Interviewer: The target is a head-tail adaptor protein from Ruminococcus albus, possibly just one domain of it: MIDIATLNQRIEIQQLTSDKDDRGNPEQVWTTICKRWASANVTGTAFYDARQELVKAQVEFVMRYNKQLAMIDTTKYRIIWKGDIYHILFVDNYKGLNEQLNITAVCFDQNNSLK

The starting design is a 94-residue minibinder: SLDPADEALDIFDVFENYVDPNSKYGKKVKRKKKEAQKLYDEAIDAKEKGKSDSIIENKKRRILKIVKDVLDFARKYLPEEIYKEIKEFIKENQ

Structure prediction before any mutation:
């Protein structure tokens, strides 16, 4: 199916991986696994989520289907867009056609920006 | 890895956002997208059949070459930010 969105944004997909620091202690590290072209449709701004955390923005990212991304554990993956961290809420295989992914993600306040 | 080839296929959709599909160049983009898609499908098939990495890498390089060739004639239609992102992608995957 032809994509219904304009792919004009470049995003990074990061995966949370386990690694060891210089002393051999376990640590969690976010690693960029790929970059994708996507549309970014802001669906909400400046509201509180169910946990009463201030959401800076909620964005629907639309991109070409990718099997790995369609099947991710959303607690282990995140999106970086325009220097902000977007936490993935869910991934939708649009109409189940394996053609388009719609990923809903949220950016919280300043504490979720990349350092 | 075939991740760069997959991202390259995204770029043909980006070109189609900015180049009039009924124009001479829009029709050329569509043909080149089909060529790139065919190469990608062949690379996936080769990988699934356990063919050599050199065969798969050759198809990946040909897809990237098509992206570069299309960029040359589509440049004037692209916003500068989009053009720079595509050039960076090509540089990263040479």

Where do they meet?

Designer: The target offers Asn8, Arg10, Lys35, Trp37 and Arg64 on strands, and Thr6, Leu7 and Asn66 in loops. The binder's first and fourth helices cover this site, with acidic side chains facing the positive charges and hydrophobic ones around Trp37. All structures and outcomes here are predicted, so real binding may differ.

Interviewer: With the starting design as the reference, what does Tyr77 to Asp do?

Designer: Computed binding goes up sharply, and this variant becomes the reference. Neither side chain, in the binder's third helix, keeps contact with the target, so the effect is presumably indirect. Binder Glu7 gains a hydrogen bond and packing with target Trp37, while binder Ile82 loses that ring and Asn17 loses its hydrogen bond to target Leu7. These shifts don't clearly explain so large a gain.

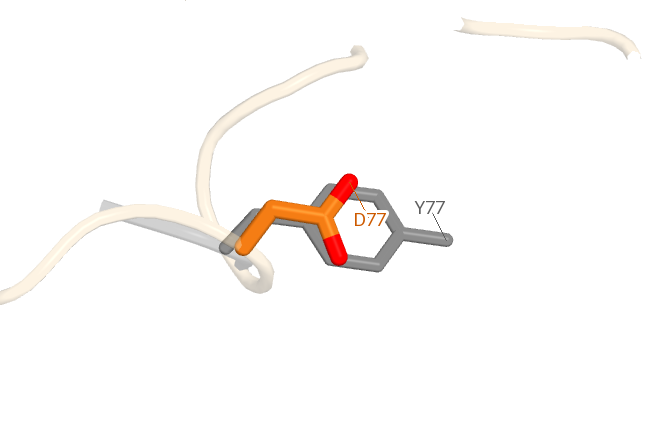
Tyr77 to Asp, with the old side chain gray and the new one orange; target residues, blue in these close-ups, are too distant to appear. These views use one predicted model apiece and draw its polar contacts as dashes; the text counts only contacts that most of the models share.

Interviewer: And Ile82 to Val, in the fourth helix?

Designer: That variant is far less likely to bind, by the model. Isoleucine rests against the target's Asn8, whereas the shorter valine only grazes target Trp37. The binder's Glu7 and Asp10 also lose their hydrogen bonds to Trp37, suggesting that the missing bulk unsettles the neighboring helix.

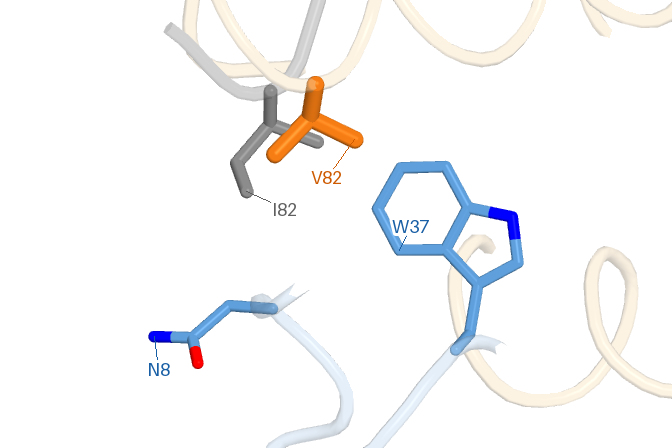
Ile82 to Val, beside the target's Asn8 and Trp37.

Interviewer: What about Asp3 to Arg, in the binder's opening loop?

Designer: Computed binding goes down. Aspartate touches the target's Cys34; arginine keeps that contact, reaches Ile33 and hydrogen-bonds to its backbone. But binder Glu7 and Ile11 come away from target Trp37, even as Ile82 returns to it. The gain at the edge may cost more at the center, and a positive charge may suit this basic surface poorly.

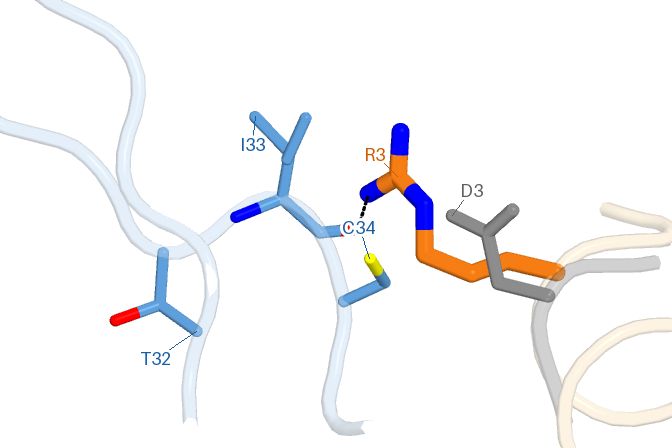
Asp3 to Arg, with target residues Thr32, Ile33 and Cys34.

Interviewer: How does Val14 to Thr fare in the first helix?

Designer: By the model, it is much less likely to bind. Valine nestles against the target's Leu7 and Trp37. Threonine, similar in shape but with a hydroxyl replacing a methyl, gives up that packing for a hydrogen bond to the Leu7 backbone. This spot appears to need a nonpolar surface.

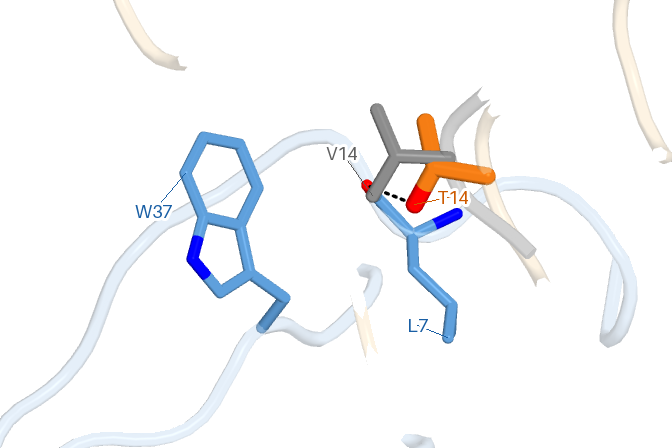
Val14 to Thr, near the target's Leu7 and Trp37.

Interviewer: On the same helix, what happens with Glu7 to Met?

Designer: Computed binding falls steeply. Glutamate forms a salt bridge with the target's Arg10, lies against Lys35 and Trp37, and hydrogen-bonds to Trp37. With methionine, the model cannot place the binder reliably. Methionine is long and flexible too, so the missing carboxylate is the likely cause.

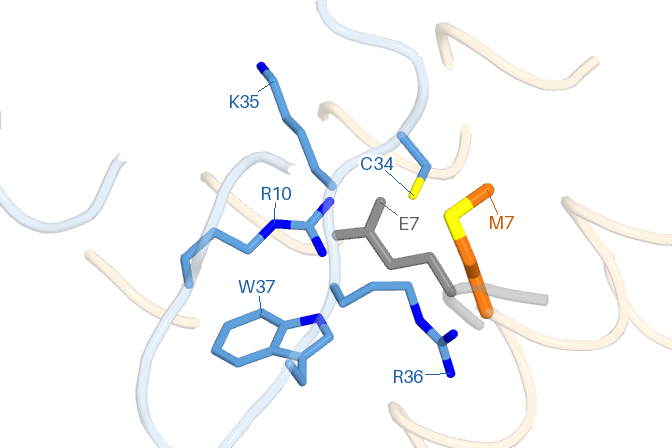
Glu7 to Met, among the target's Arg10, Lys35, Arg36 and Trp37.

Interviewer: Further along, there's Asn17 to Gln.

Designer: This variant is more likely to bind, by the model, and takes over as the reference. Asparagine touches only the target's Thr6. Glutamine, a carbon longer, also reaches Ala5 and hydrogen-bonds to the Leu7 backbone, while binder Ile82 regains target Trp37. The longer amide seems to suit this loop, though the gain may come partly from the shift elsewhere.

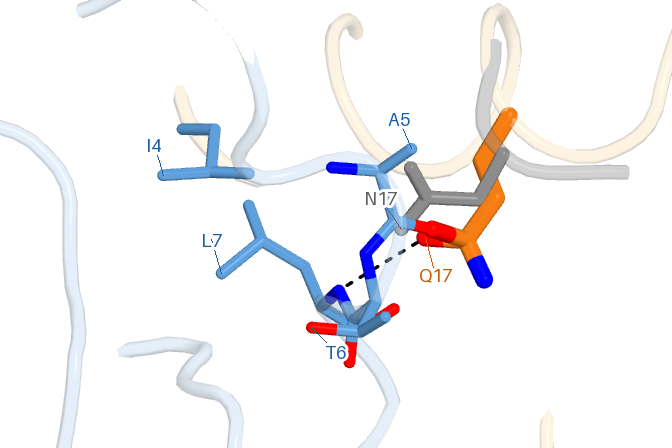
Asn17 to Gln, alongside target residues Ile4 to Leu7.

Interviewer: What do Arg75 to Lys and Glu85 to Gly do together?

Designer: Computed binding goes up, and both mutations enter the reference. Position 75, in the third helix, makes no lasting target contact either way. Glu85, in the fourth, lies against the target's Arg10 and Trp37 and forms a salt bridge with Arg10, whereas glycine hardly meets either. Those losses don't explain an improvement, and neither mutation can be credited alone.

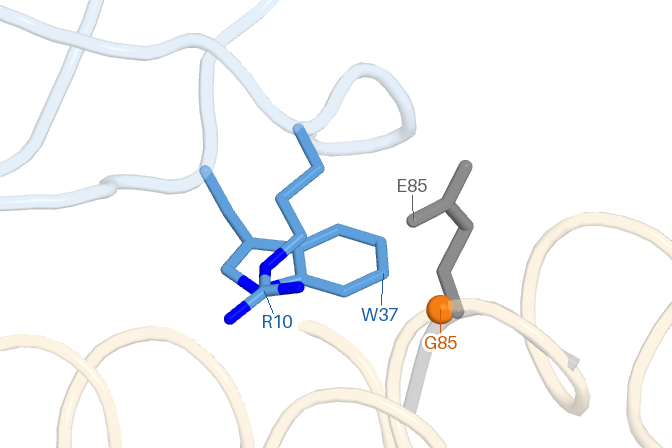
Glu85 to Gly, next to the target's Arg10 and Trp37.

Interviewer: How about Glu7 to Trp with Gln17 to Ile?

Designer: The model finds that variant far less likely to bind and gives it no dependable position on the target. Tryptophan cannot supply glutamate's salt bridge to target Arg10, and isoleucine's side chain cannot hydrogen-bond to the target's Leu7 backbone. Given the methionine result, losing Glu7 could be enough, but the effects aren't separated.

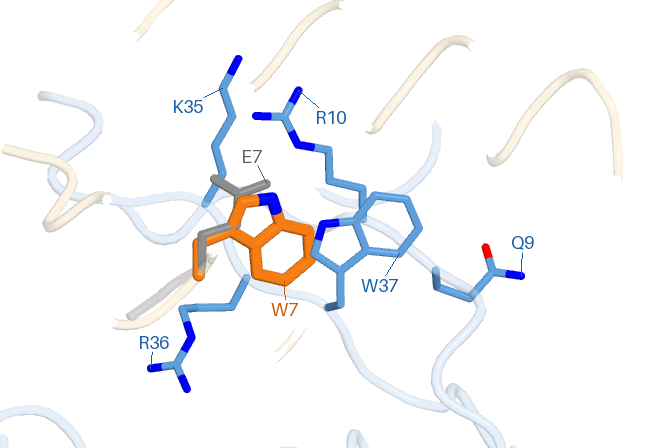
Glu7 to Trp, laid onto the earlier design's pose, with the target's Arg10, Lys35 and Trp37.

Interviewer: And Leu9 to Phe, also in the first helix?

Designer: Computed binding stays about level, so the reference keeps leucine. Leucine leans on the target's Arg64, while phenylalanine only brushes it, and binder Asp3 slips off target Cys34. The packing at position 9 apparently contributes little.

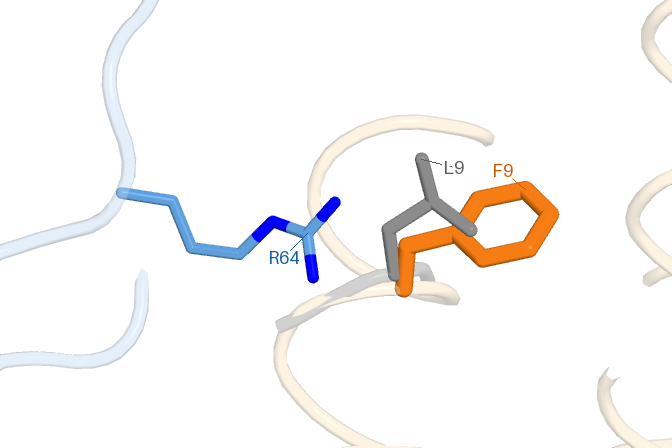
Leu9 to Phe, by the target's Arg64.

Interviewer: What comes of Asp10 to Glu with Phe89 to Ala?

Designer: A large drop in computed binding. Binder Asp10 forms salt bridges with the target's Arg36 and Arg64 and hydrogen-bonds to the Trp37 backbone. Glutamate keeps the Arg36 and Trp37 links but swaps the Arg64 bridge for one with Arg10, and binder Glu7 loses its own bridge to Arg10. Binder Leu2 picks up contacts as Asp3 and Asp6 shed some.

The longer acid may disrupt the charge pairing. However, position 89 in the fourth helix, which scarcely reaches the target in either form, could matter to the binder's fold, so the cause is uncertain.

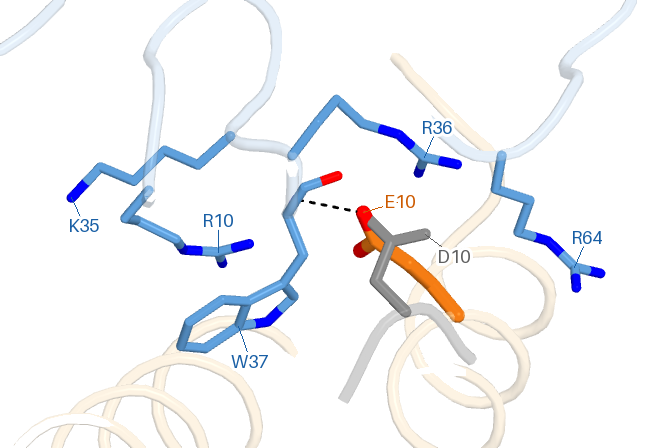
Asp10 to Glu, amid the target's Arg10, Arg36, Trp37 and Arg64.

Interviewer: Back at position 7, what does Glu7 to Leu give?

Designer: A variant much less likely to bind, by the model, with no trustworthy arrangement of the complex. Leucine could in principle lie against the target's Trp37, but it can neither hydrogen-bond to it nor pair with Arg10. As with methionine and tryptophan, a hydrophobic side chain seems no substitute for the acid.

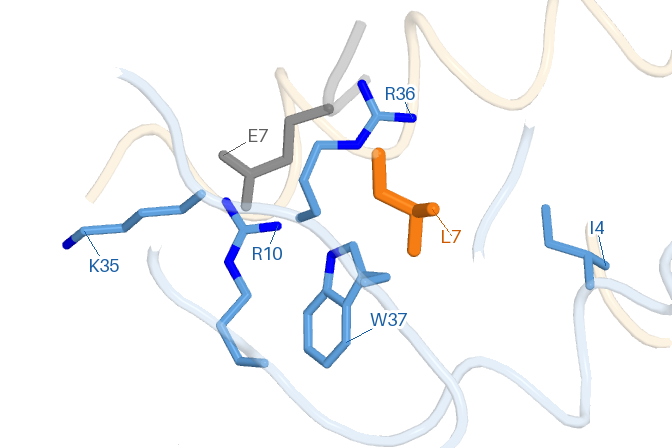
Glu7 to Leu, with the target's Arg10, Lys35, Arg36 and Trp37.

Interviewer: What about Glu88 to Ser, in the fourth helix?

Designer: Computed binding hardly moves, and the reference stands. Both side chains sit at the fringe of the target's Arg10. Glu88 has no steady salt bridge to lose, which probably explains why its charge is dispensable.

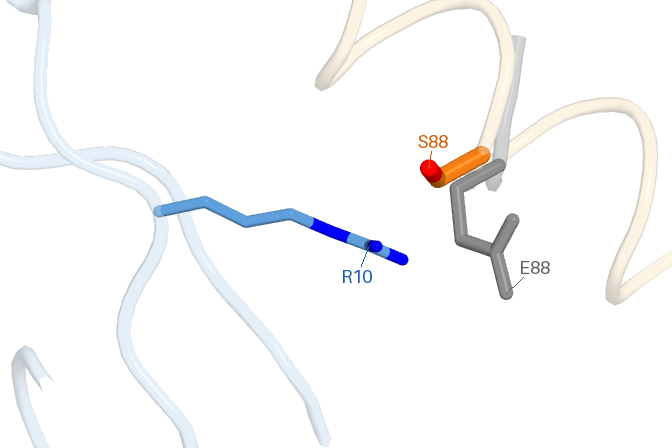
Glu88 to Ser, near the target's Arg10.

Interviewer: And Leu9 to Gln combined with Glu88 to Trp?

Designer: It is about as likely to bind as the reference, by the model, and isn't carried forward. Position 9 trades its packing on target Arg64 for a hydrogen bond from its own backbone, and binder Asp6 loses touch with target Arg36. Trp88 only skims target Arg10. Both positions look tolerant, as their single mutations suggest.

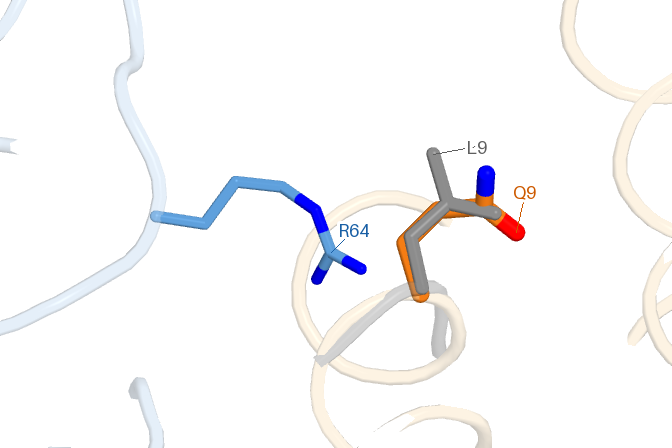
Leu9 to Gln, beside the target's Arg64.

Interviewer: How do Asp3 to Ile and Glu92 to Gln fare together?

Designer: Computed binding goes down heavily. Isoleucine keeps the contact with target Cys34. Glu92, at the end of the fourth helix, has salt bridges with the target's Arg10 and Lys35, and glutamine manages only a hydrogen bond to Arg10. Binder Asp6 also leaves target Arg36. Each mutation removes a negative charge near a basic surface, so either or both could be responsible.

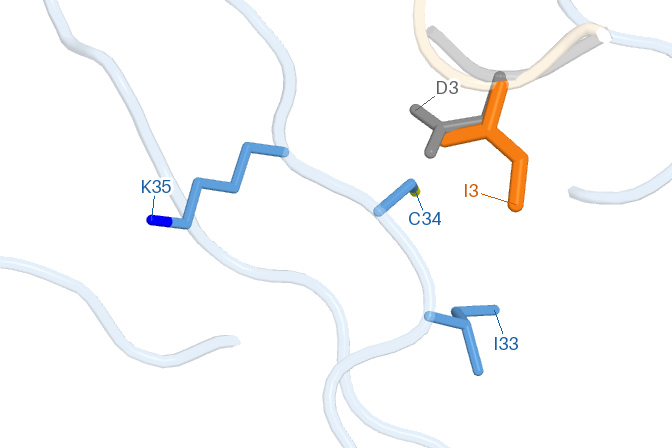
Asp3 to Ile, with the target's Ile33, Cys34 and Lys35.

Interviewer: What does Gln17 to Ser do?

Designer: It leaves computed binding essentially unchanged, and glutamine stays. Glutamine rests on the target's Thr6 and Leu7 and hydrogen-bonds to the Leu7 backbone. Serine just grazes Thr6, but binder Tyr18 now settles against that residue, perhaps compensating. So glutamine's hydrogen bond doesn't seem essential.

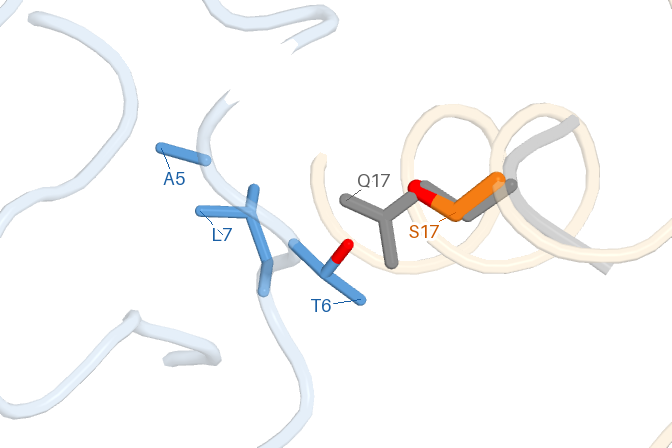
Gln17 to Ser, along the target's Ala5, Thr6 and Leu7.

Interviewer: And Ile82 to Asn with Phe89 to Tyr?

Designer: That variant is far less likely to bind, by the model, which cannot settle on how it sits. Ile82 fits against the target's Asn8 and Trp37, and a polar asparagine would plausibly fill that space poorly, in keeping with the valine result. Phe89 only skirts target Arg10, but a cost from its added hydroxyl can't be excluded.

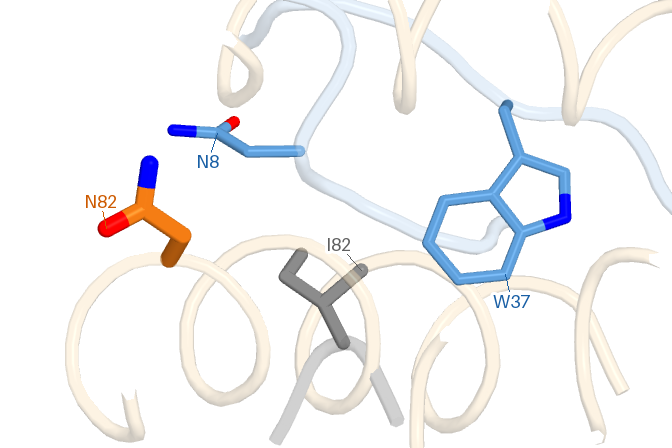
Ile82 to Asn, laid onto the earlier design's pose, with the target's Asn8 and Trp37.

Interviewer: What happens with Glu92 to Trp?

Designer: Computed binding goes down. The salt bridges to the target's Arg10 and Lys35 disappear, and tryptophan finds no stable contact in their place. With this mutation isolated, there is better reason to think the charge at position 92 helps.

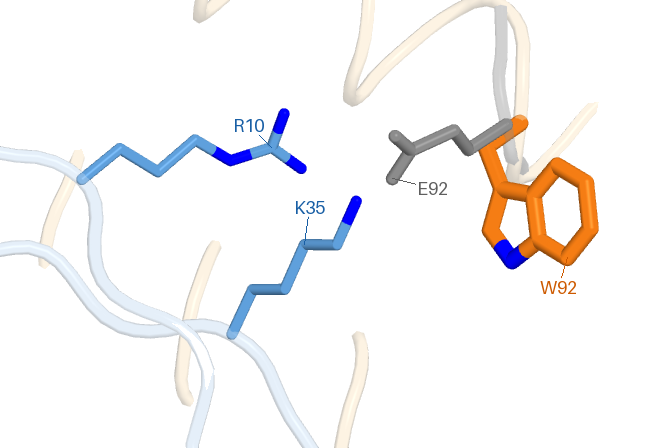
Glu92 to Trp, by the target's Arg10 and Lys35.

Interviewer: Which design comes out best overall?

Designer: The one carrying Tyr77 to Asp, Asn17 to Gln, Arg75 to Lys and Glu85 to Gly. By the model, it is far more likely to bind than the starting design, and its interface is predicted with confidence. Its sequence is: SLDPADEALDIFDVFEQYVDPNSKYGKKVKRKKKEAQKLYDEAIDAKEKGKSDSIIENKKRRILKIVKDVLDFAKKDLPEEIYKGIKEFIKENQ

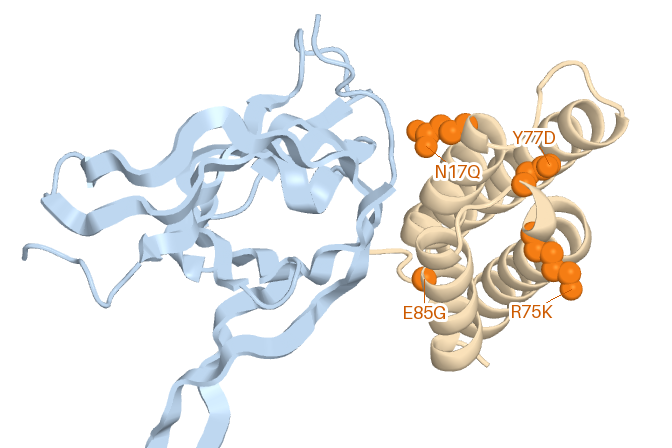
The final complex, with the target pale blue, the binder pale orange and side chains that differ from the start as orange spheres.

Interviewer: So what does this target want from a binder?

Designer: The predictions favor a hydrophobic patch against the target's Trp37 and Leu7, bordered by well-placed acids. The binder's Ile11, Val14, Ile82 and Ile86 supply the patch, though positions 11 and 86 are never varied. Binder Glu7 pairs with target Arg10, and Glu92 with Arg10 and Lys35. Asp10 pairs with target Arg36 and Arg64, and Asp6, also never varied, with Arg64. At position 17, glutamine is favored over asparagine, with serine doing about as well.

The predictions argue against hydrophobic replacements for Glu7, a polar side chain at 14, a smaller one at 82, arginine at 3 and losing the charge at 92. Lengthening Asp10 is suspect, though it appears only in a pair. Positions 9 and 88 tolerate variety and the acid at 85 can go, while the gain from Asp77 suggests that positions away from the interface deserve attention too.